# Mutating a minibinder against a bacterial two-component protein

The target is a bacterial two-component hybrid sensor and regulator.

Target sequence: MSNKILIIDDDADYVDAMSTLLTAKNYDVISAPNGEEGFKKAKKEAPSLILLDVMMTHKSEGFDIARNLKGDEATKDIPVIMITGIRKEMNLPFGFEPDSDWLPVKTVLEKPIKPDTLLKAVEENIKK

Starting sequence of the 64-residue minibinder: DSYAERLARKISEFAALAASVKDPSTRKTGEFLTRLLNRMHNTGALEAVEKYHRLSLDWLRSKQ

In silico complex, binder last:
């Protein structure tokens, strides 16, 4: 059975780097450049894990995507890991943590992410 | 005032302070934080509102 991972992130270079790393570990990687396409692919492809970037476009769209995934019967059981550069990009002294209501994700990884950190988080959270 | 109503008032006060900042980058970040706080409030995550309101206000004051 394929271990399918969906990456929702508009940074093509970062998606390529993550895909290379994950494919080398025998994961089956698909991607979407925005929330609308990501949501469609999540429903159609039923991935075992979603890596979700929150800073796509003009708004914090990724936070809404995480909630929408949890609210849809077809996707609510897919574990989500948030990947974010928001603390560095906004020069904030704090980051954001999972919350069952407003940020229903398994964990939050802040860019830059070391390869071993990403692989461990994926292994620990992927649905099997 | 209920807990939720007090937090809504705190968000509004933060938004007004952030909107008064002259630096465009700081103002844009303040607008982002205001939207996020309102989303937390709308979902009923009031403890998250209280936590992130305090962190956002401390950040804004550091830009003084």
């Amino acid at each position: 059975m394929s271990n399918k991972i969906l990456i929702i992130d508009d940074d093509a270079d970062y998606v390529d780097a993550m895909s290379t790393l994950l494919t080398a570990k025998n994961y089956d990687v698909i991607s979407a450049p925005n929330g609308e396409e990501g949501f469609k692919k999540a429903k159609k492809e039923a991935p075992s894990l979603i890596l979700l970037d929150v800073m796509m476009t003009h708004k914090s769209e990724g936070f809404d995507i995480a909630r929408n995934l949890k609210g849809d019967e077809a996707t609510k059981d897919i574990p989500v890991i948030m990947i974010t550069g928001i603390r560095k990009e906004m020069n904030l002294p704090f980051g954001f943590e999972p919350d069952s209501d407003w940020l229903p994700v398994k964990t939050v990884l802040e860019k830059p992410i070391k390869p071993d950190t990403l692989l461990k988080a994926v292994e620990e959270n992927i649905k099997k | 005032d209920s807990y939720a109503e007090r937090l809504a008032r705190k968000i509004s006060e933060f938004a007004a302070l952030a909107a008064s900042v002259k630096d465009p980058s700081t103002r844009k970040t303040g607008e982002f934080l205001t939207r996020l706080l309102n989303r937390m409030h709308n979902t009923g995550a009031l403890e998250a509102v209280e936590k992130y309101h305090r962190l956002s206000l401390d950040w804004l004051r550091s830009k003084q």

The target's site combined helical residues, including Phe63, Asp64, Arg67, Ile86 and Met90, with a loop presenting Leu92, Pro93, Phe94, Phe96 and Trp102. The binder met it mainly through helices 2 and 3. All structures and binding effects here come from computation rather than measurement. Each variant was made from, and compared with, the best design so far, called the parent sequence.

## 1. T43A

Binder Thr43, in helix 2, touched target Arg67, Asp101 and Trp102. The T43A mutant was predicted to bind more avidly than the parent sequence and replaced it. Alanine kept only the Trp102 contact, while binder Thr29 reached target Leu92. A smaller side chain may have let the helix settle more comfortably.

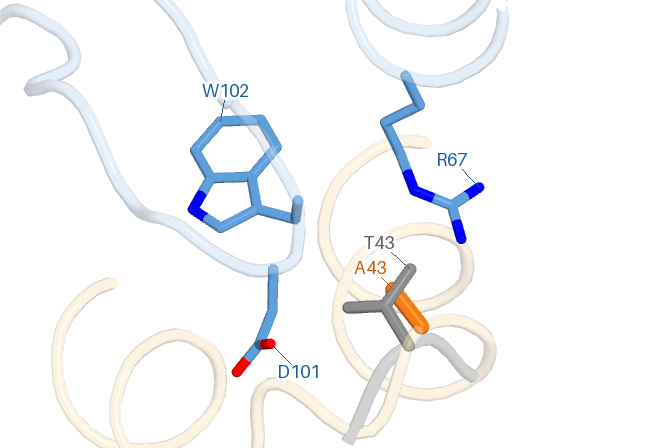
T43A with target Arg67, Asp101 and Trp102; the old side chain is gray, the new one orange and target residues blue. Only one of the repeated predictions is pictured each time, with dashes for its possible hydrogen bonds; the description keeps to bonds found in a majority of the models.

## 2. A43Y/A45Y

Binder Ala43 and the loop residue Ala45 both rested against target Trp102. Modelling placed A43Y/A45Y far below the parent sequence. Tyr45 reached target Arg67, Asp101 and Trp102, but Tyr43 found no steady partner. This corner probably could not accommodate both large rings.

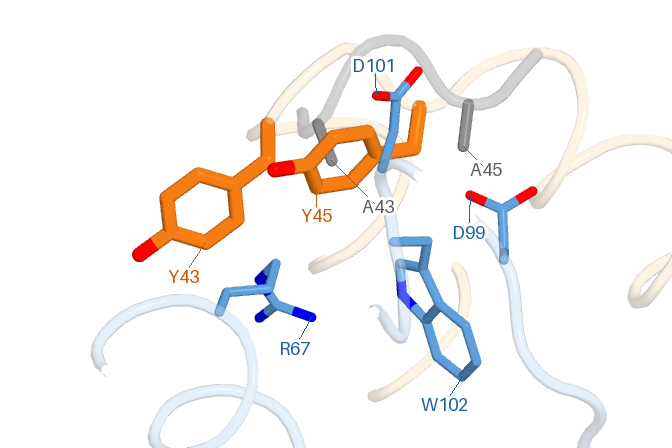
A43Y/A45Y with target Arg67, Asp101 and Trp102.

## 3. Y52S/W59I

In helix 3, binder Tyr52 touched target Phe94, Phe96 and Trp102 and hydrogen-bonded to the Glu97 backbone; binder Trp59 covered target Leu92 and Pro93. With Y52S/W59I applied, predicted binding was greatly reduced. Serine only grazed Phe94 and isoleucine kept only Pro93, suggesting that too much of the target's hydrophobic loop lay uncovered.

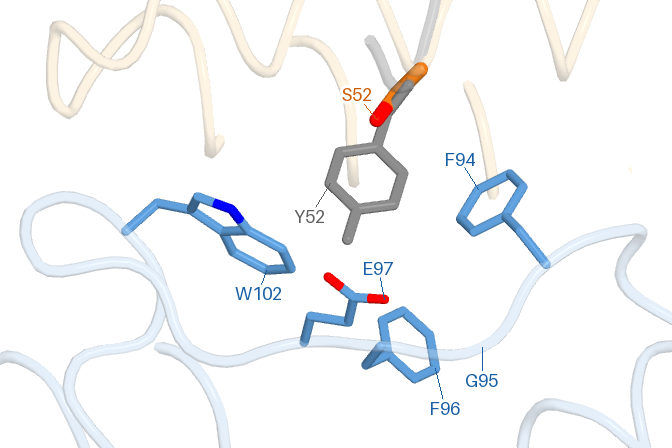
Y52S with target Phe94, Phe96, Glu97 and Trp102.

## 4. L33F/L55Y

Binder Leu33 in helix 2 touched target Leu92 and Phe94, sharing the latter with binder Leu55 in helix 3. The modelled grip of L33F/L55Y loosened sharply. The variant could not be placed reliably on the target, so crowding by the larger rings is only a guess.

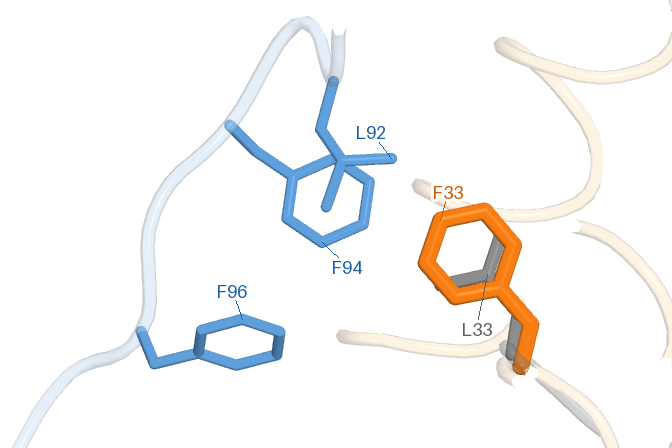
L33F with target Leu92, Phe94 and Phe96.

## 5. T29S/K63Q

Binder Thr29 in helix 2 contacted target Met90 and Leu92, while binder Lys63 in helix 3 brushed target Asn91. Predicted binding moved upward, and T29S/K63Q was carried forward. Gln63 remained peripheral. Ser29 left Leu92 but still touched Met90 and hydrogen-bonded to its backbone, and binder Trp59 bonded to the Asn91 backbone. These bonds may have anchored the start of the target's loop.

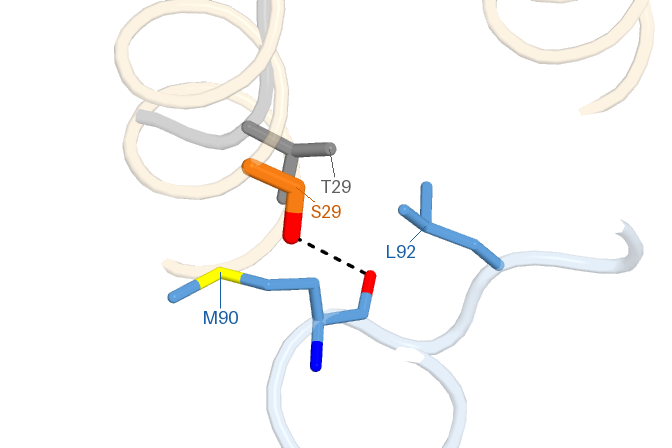
T29S with target Met90 and Leu92.

## 6. F32V/L55K

Binder Phe32 in helix 2 nestled among target Met55, Phe63, Ile86, Met90 and Phe96, and binder Leu55 met target Phe94. Computed affinity for F32V/L55K declined steeply from the parent sequence. Valine reached only target Met90 and Leu92, lysine stayed against Phe94, and both recently gained backbone bonds disappeared. An underfilled pocket and a charge on a nonpolar surface could each have contributed.

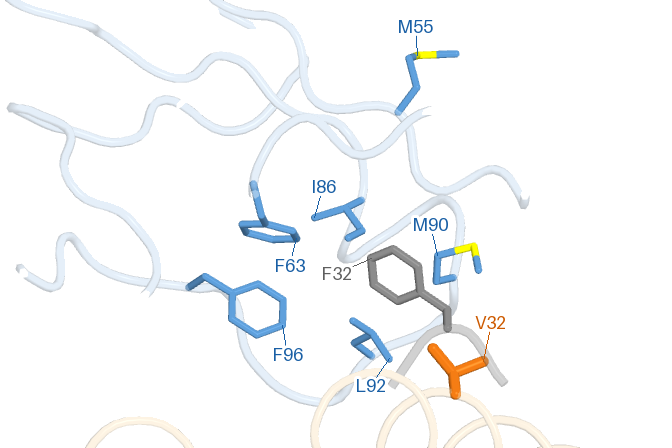
F32V with target Met55, Phe63, Ile86 and Met90.

## 7. S29K/R39E

Binder Ser29 bonded to the target's Met90 backbone, and binder Arg39 in helix 2 formed a salt bridge with target Asp64. The S29K/R39E mutant was expected to bind less avidly than the parent sequence. Lys29 preserved the Met90 contacts. Glu39 paired with target Arg67 but sat near Asp64, where repulsion plausibly outweighed that gain.

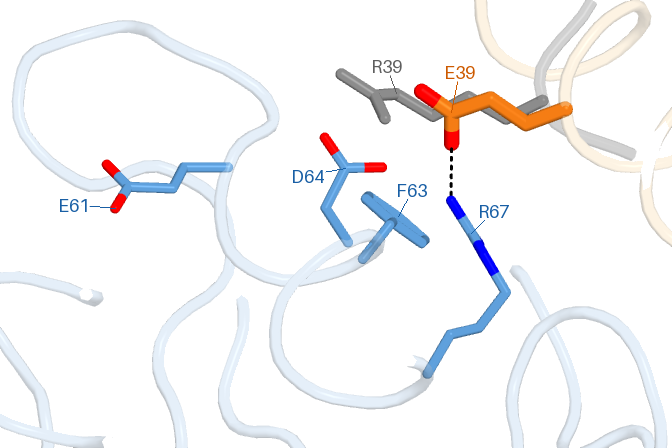
R39E with target Asp64 and Arg67.

## 8. R39P/S56A

Binder Arg39 paired with target Asp64, while binder Ser56 in helix 3 skimmed target Phe94. The prediction put R39P/S56A below the parent sequence. Ala56 stayed marginal, and Pro39 made no lasting contact. Besides removing the salt bridge, proline may have disturbed the helix.

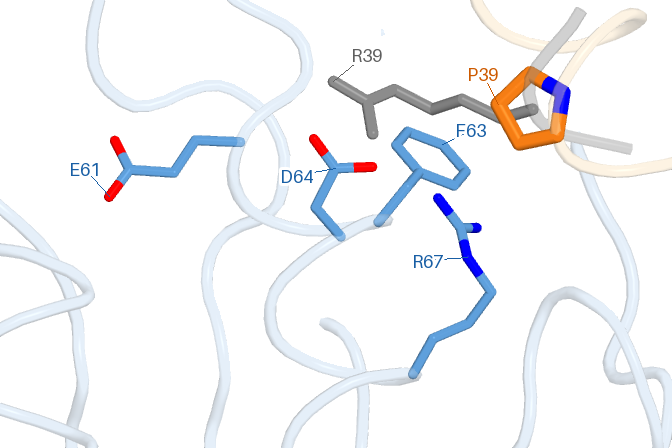
R39P with target Asp64 and Arg67.

## 9. Y52M

Binder Tyr52 lay against target Phe94 and Phe96 and bonded to the Glu97 backbone. With Y52M applied, computed binding was much weaker. Methionine touched both phenylalanines but lost the hydrogen bond. This single mutation suggests that hydrophobic contact alone could not replace tyrosine's ring and hydroxyl.

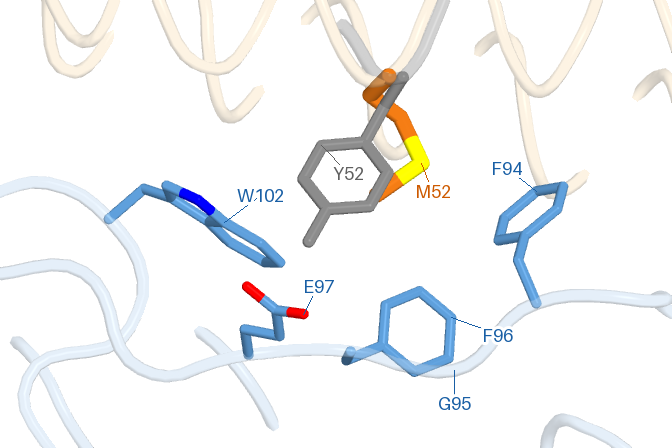
Y52M with target Phe94, Phe96 and Glu97.

## 10. R39N/W59F

Binder Arg39 paired with target Asp64; binder Trp59 covered target Leu92 and Pro93 and bonded to the Asn91 backbone. The predicted grip of R39N/W59F tightened, making it the parent sequence. Asn39 hydrogen-bonded to target Asp64, Arg67 and Trp102, while Phe59 kept the nonpolar contacts without the backbone bond. The polar network is a likely contributor, although neither mutation was tested alone.

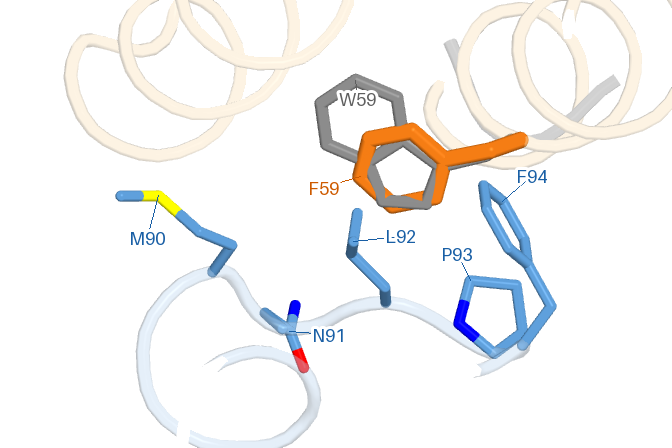
W59F with target Asn91, Leu92 and Pro93.

## 11. F32I/N39W

Binder Phe32 now touched target Met55, Ile86 and Met90, and binder Asn39 held its polar network. For F32I/N39W, predicted binding turned sharply downward. Isoleucine retained only Met90. Tryptophan lay against target Phe63, Asp64, Arg67 and Trp102 without hydrogen bonds, so its bulk apparently did not make up for the losses.

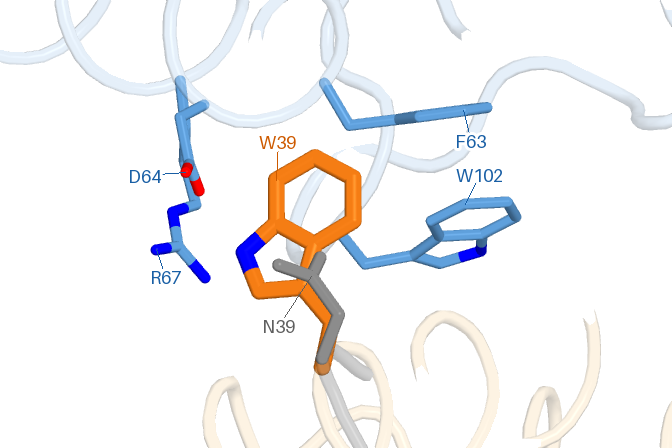
N39W with target Phe63, Asp64, Arg67 and Trp102.

## 12. L36M

Binder Leu36 in helix 2 sat among target Phe63, Phe96 and Trp102. Computed affinity for L36M showed little departure from the parent sequence, so leucine stayed. Methionine lost Trp102 while binder Met40 gained target Phe96, perhaps an even exchange of nonpolar contacts.

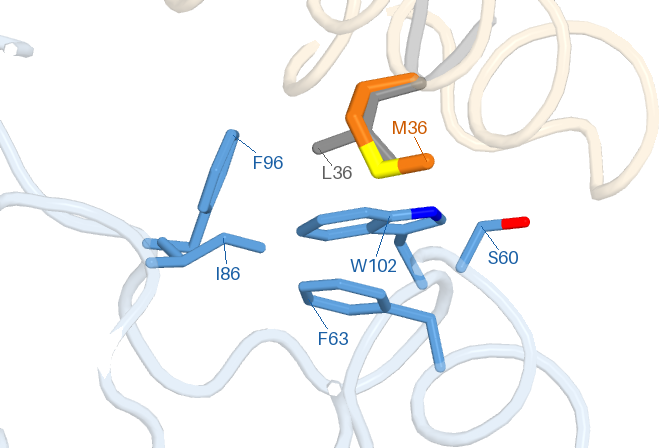
L36M with target Phe63, Phe96 and Trp102.

## 13. F32Y/N39H

Binder Phe32 contacted target Met55, Ile86 and Met90; binder Asn39 bonded to target Asp64, Arg67 and Trp102. The F32Y/N39H mutant was predicted to bind less avidly than the parent sequence. Tyrosine lost Met55, and histidine touched target Phe63 and Trp102 but bonded only to Asp64. Either a hydroxyl in a nonpolar pocket or the thinner polar network could explain the decline.

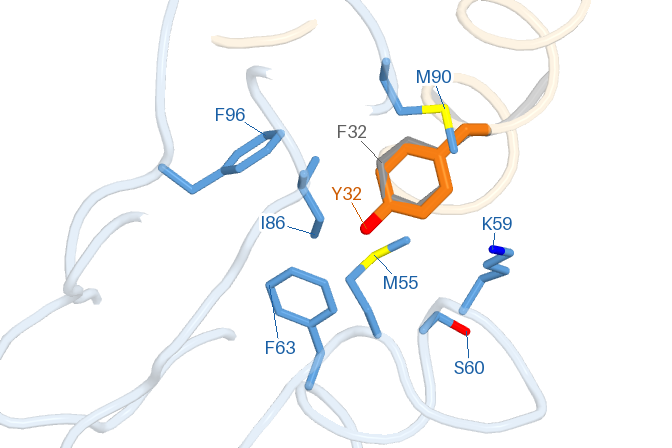
F32Y with target Met55, Ile86 and Met90.

## 14. S56F/F59V

Binder Ser56 scarcely reached target Phe94, while binder Phe59 covered target Leu92 and Pro93. Modelling ranked S56F/F59V far below the parent sequence. Phe56 met target Phe94 and Phe96, and Val59 kept both partners, but helix 2 lost contacts with target Met90 and Phe94. The redistributed bulk may have shifted the binder.

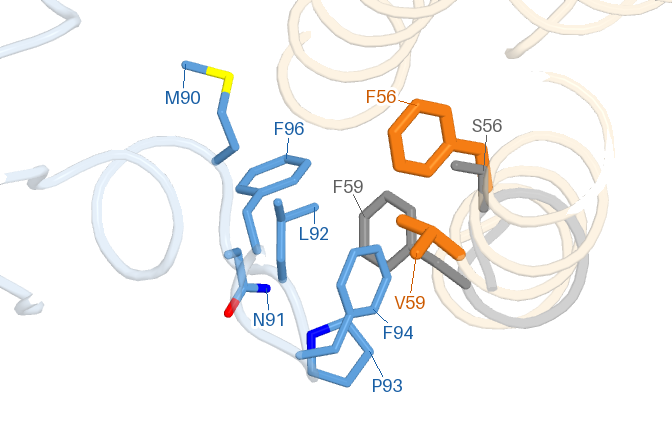
S56F/F59V with target Leu92, Pro93, Phe94 and Phe96.

## 15. Q63K

Binder Gln63 made only glancing contact with target Asn91. With Q63K applied, predicted binding was roughly maintained, and the parent sequence kept glutamine. The restored lysine was just as peripheral, suggesting that T29S mattered more in variant 5.

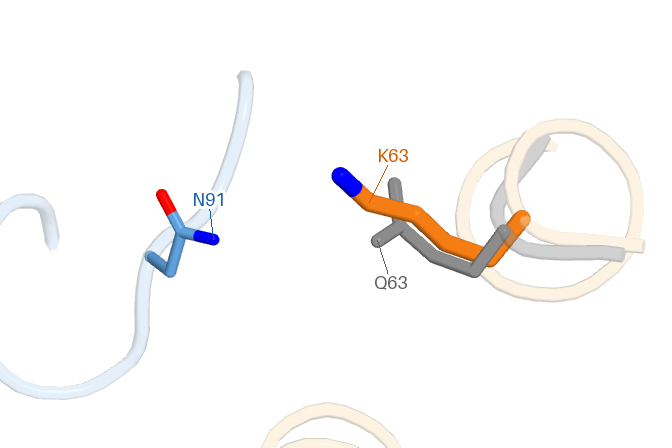
Q63K with target Asn91.

## 16. L33A/N39E

Binder Leu33 touched target Leu92 and Phe94, and binder Asn39 linked target Asp64, Arg67 and Trp102. The modelled grip of L33A/N39E loosened greatly. Ala33 had no steady contact, and Glu39 again paired with Arg67 while close to Asp64. Lost hydrophobic contact and charge repulsion may both have played a part.

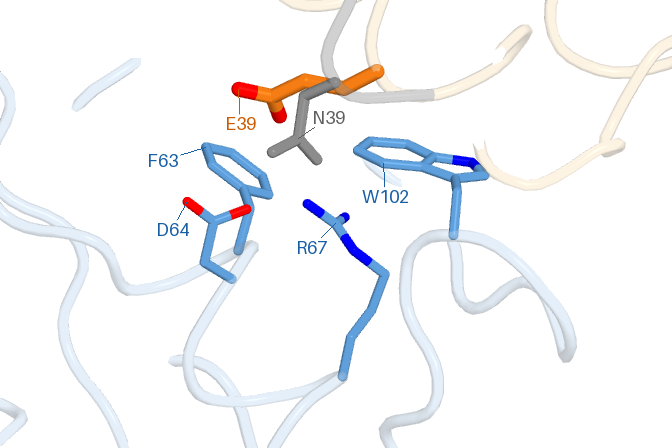
N39E with target Asp64, Arg67 and Trp102.

## 17. L36R/L55Y

Binder Leu36 faced target Phe63, Phe96 and Trp102, and binder Leu55 touched target Phe94. Predicted binding for L36R/L55Y fell steeply. No dependable bound arrangement emerged to explain why. Burying a charge among aromatic rings is generally costly, but L55Y was also present when variant 4 could not be placed.

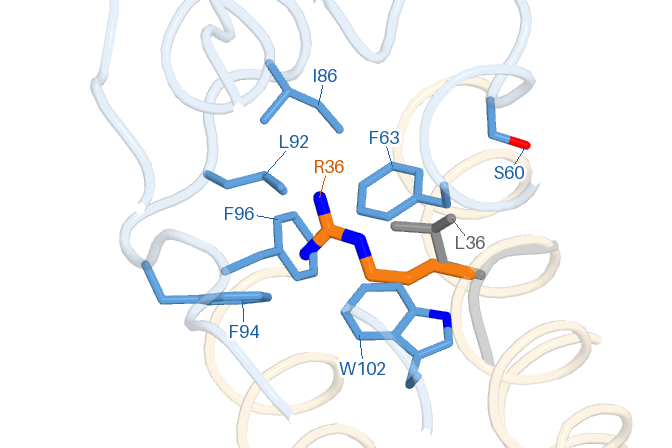
L36R laid onto the earlier design's pose, with target Phe63, Phe96 and Trp102.

## 18. M40Y/Y52F

Binder Met40 in helix 2 touched target Trp102; binder Tyr52 engaged target Phe94, Phe96 and the Glu97 backbone. Computed affinity for M40Y/Y52F showed a large decline from the parent sequence. Both new rings kept the nonpolar partners, but the Glu97 bond vanished and binder Ala45 lost target Asp101 and Trp102. The missing hydroxyl, crowding by Tyr40, or both could be responsible.

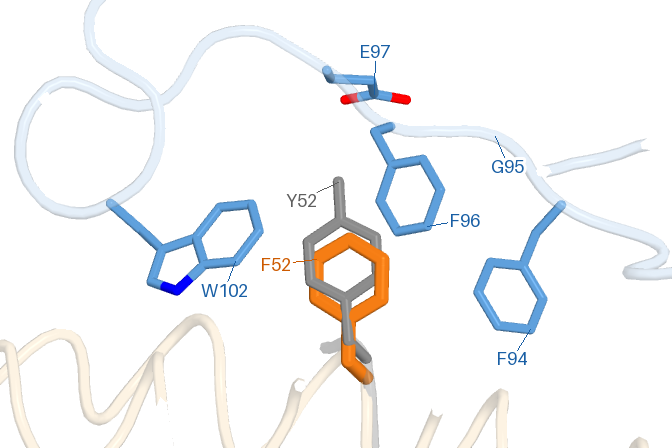
Y52F with target Phe94, Phe96 and Glu97.

## What this target wants from a binder

The best design was variant 10, carrying T29S/R39N/T43A/W59F/K63Q. It was predicted to bind far better than the start, with a confidently modelled interface.

Final sequence: DSYAERLARKISEFAALAASVKDPSTRKSGEFLTRLLNNMHNAGALEAVEKYHRLSLDFLRSQQ

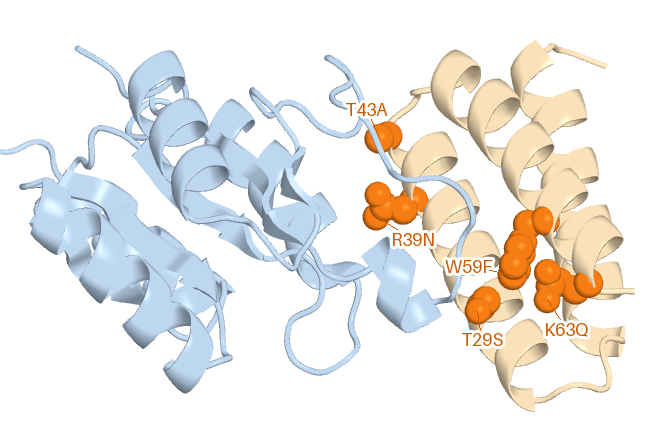
The final complex, with the target pale blue, the binder pale orange and side chains that differ from the start as orange spheres.

The predictions favor a hydrophobic binder face: Phe32 against target Met55, Ile86 and Met90; leucine or methionine at 36 against target Phe63 and Phe96; and Leu33, Leu55 and an aromatic residue at 59 along the target's Leu92 to Phe94 stretch. Binder Tyr52 supplies both a ring and a bond to the target's Glu97 backbone, and every variant replacing it fared far worse.

Around that face, they favor compact binder residues: alanine at 43, serine at 29 beside the target's Met90 backbone, and neutral asparagine at 39 bridging target Asp64 and Arg67. Binder position 63 appears to matter little.

They disfavor shrinking the binder's hydrophobic anchors, putting charge at 36 or 55, placing glutamate or proline at 39, and adding large rings beside target Phe94 or Trp102. These cautions rest on paired mutations, so each residue's share remains uncertain.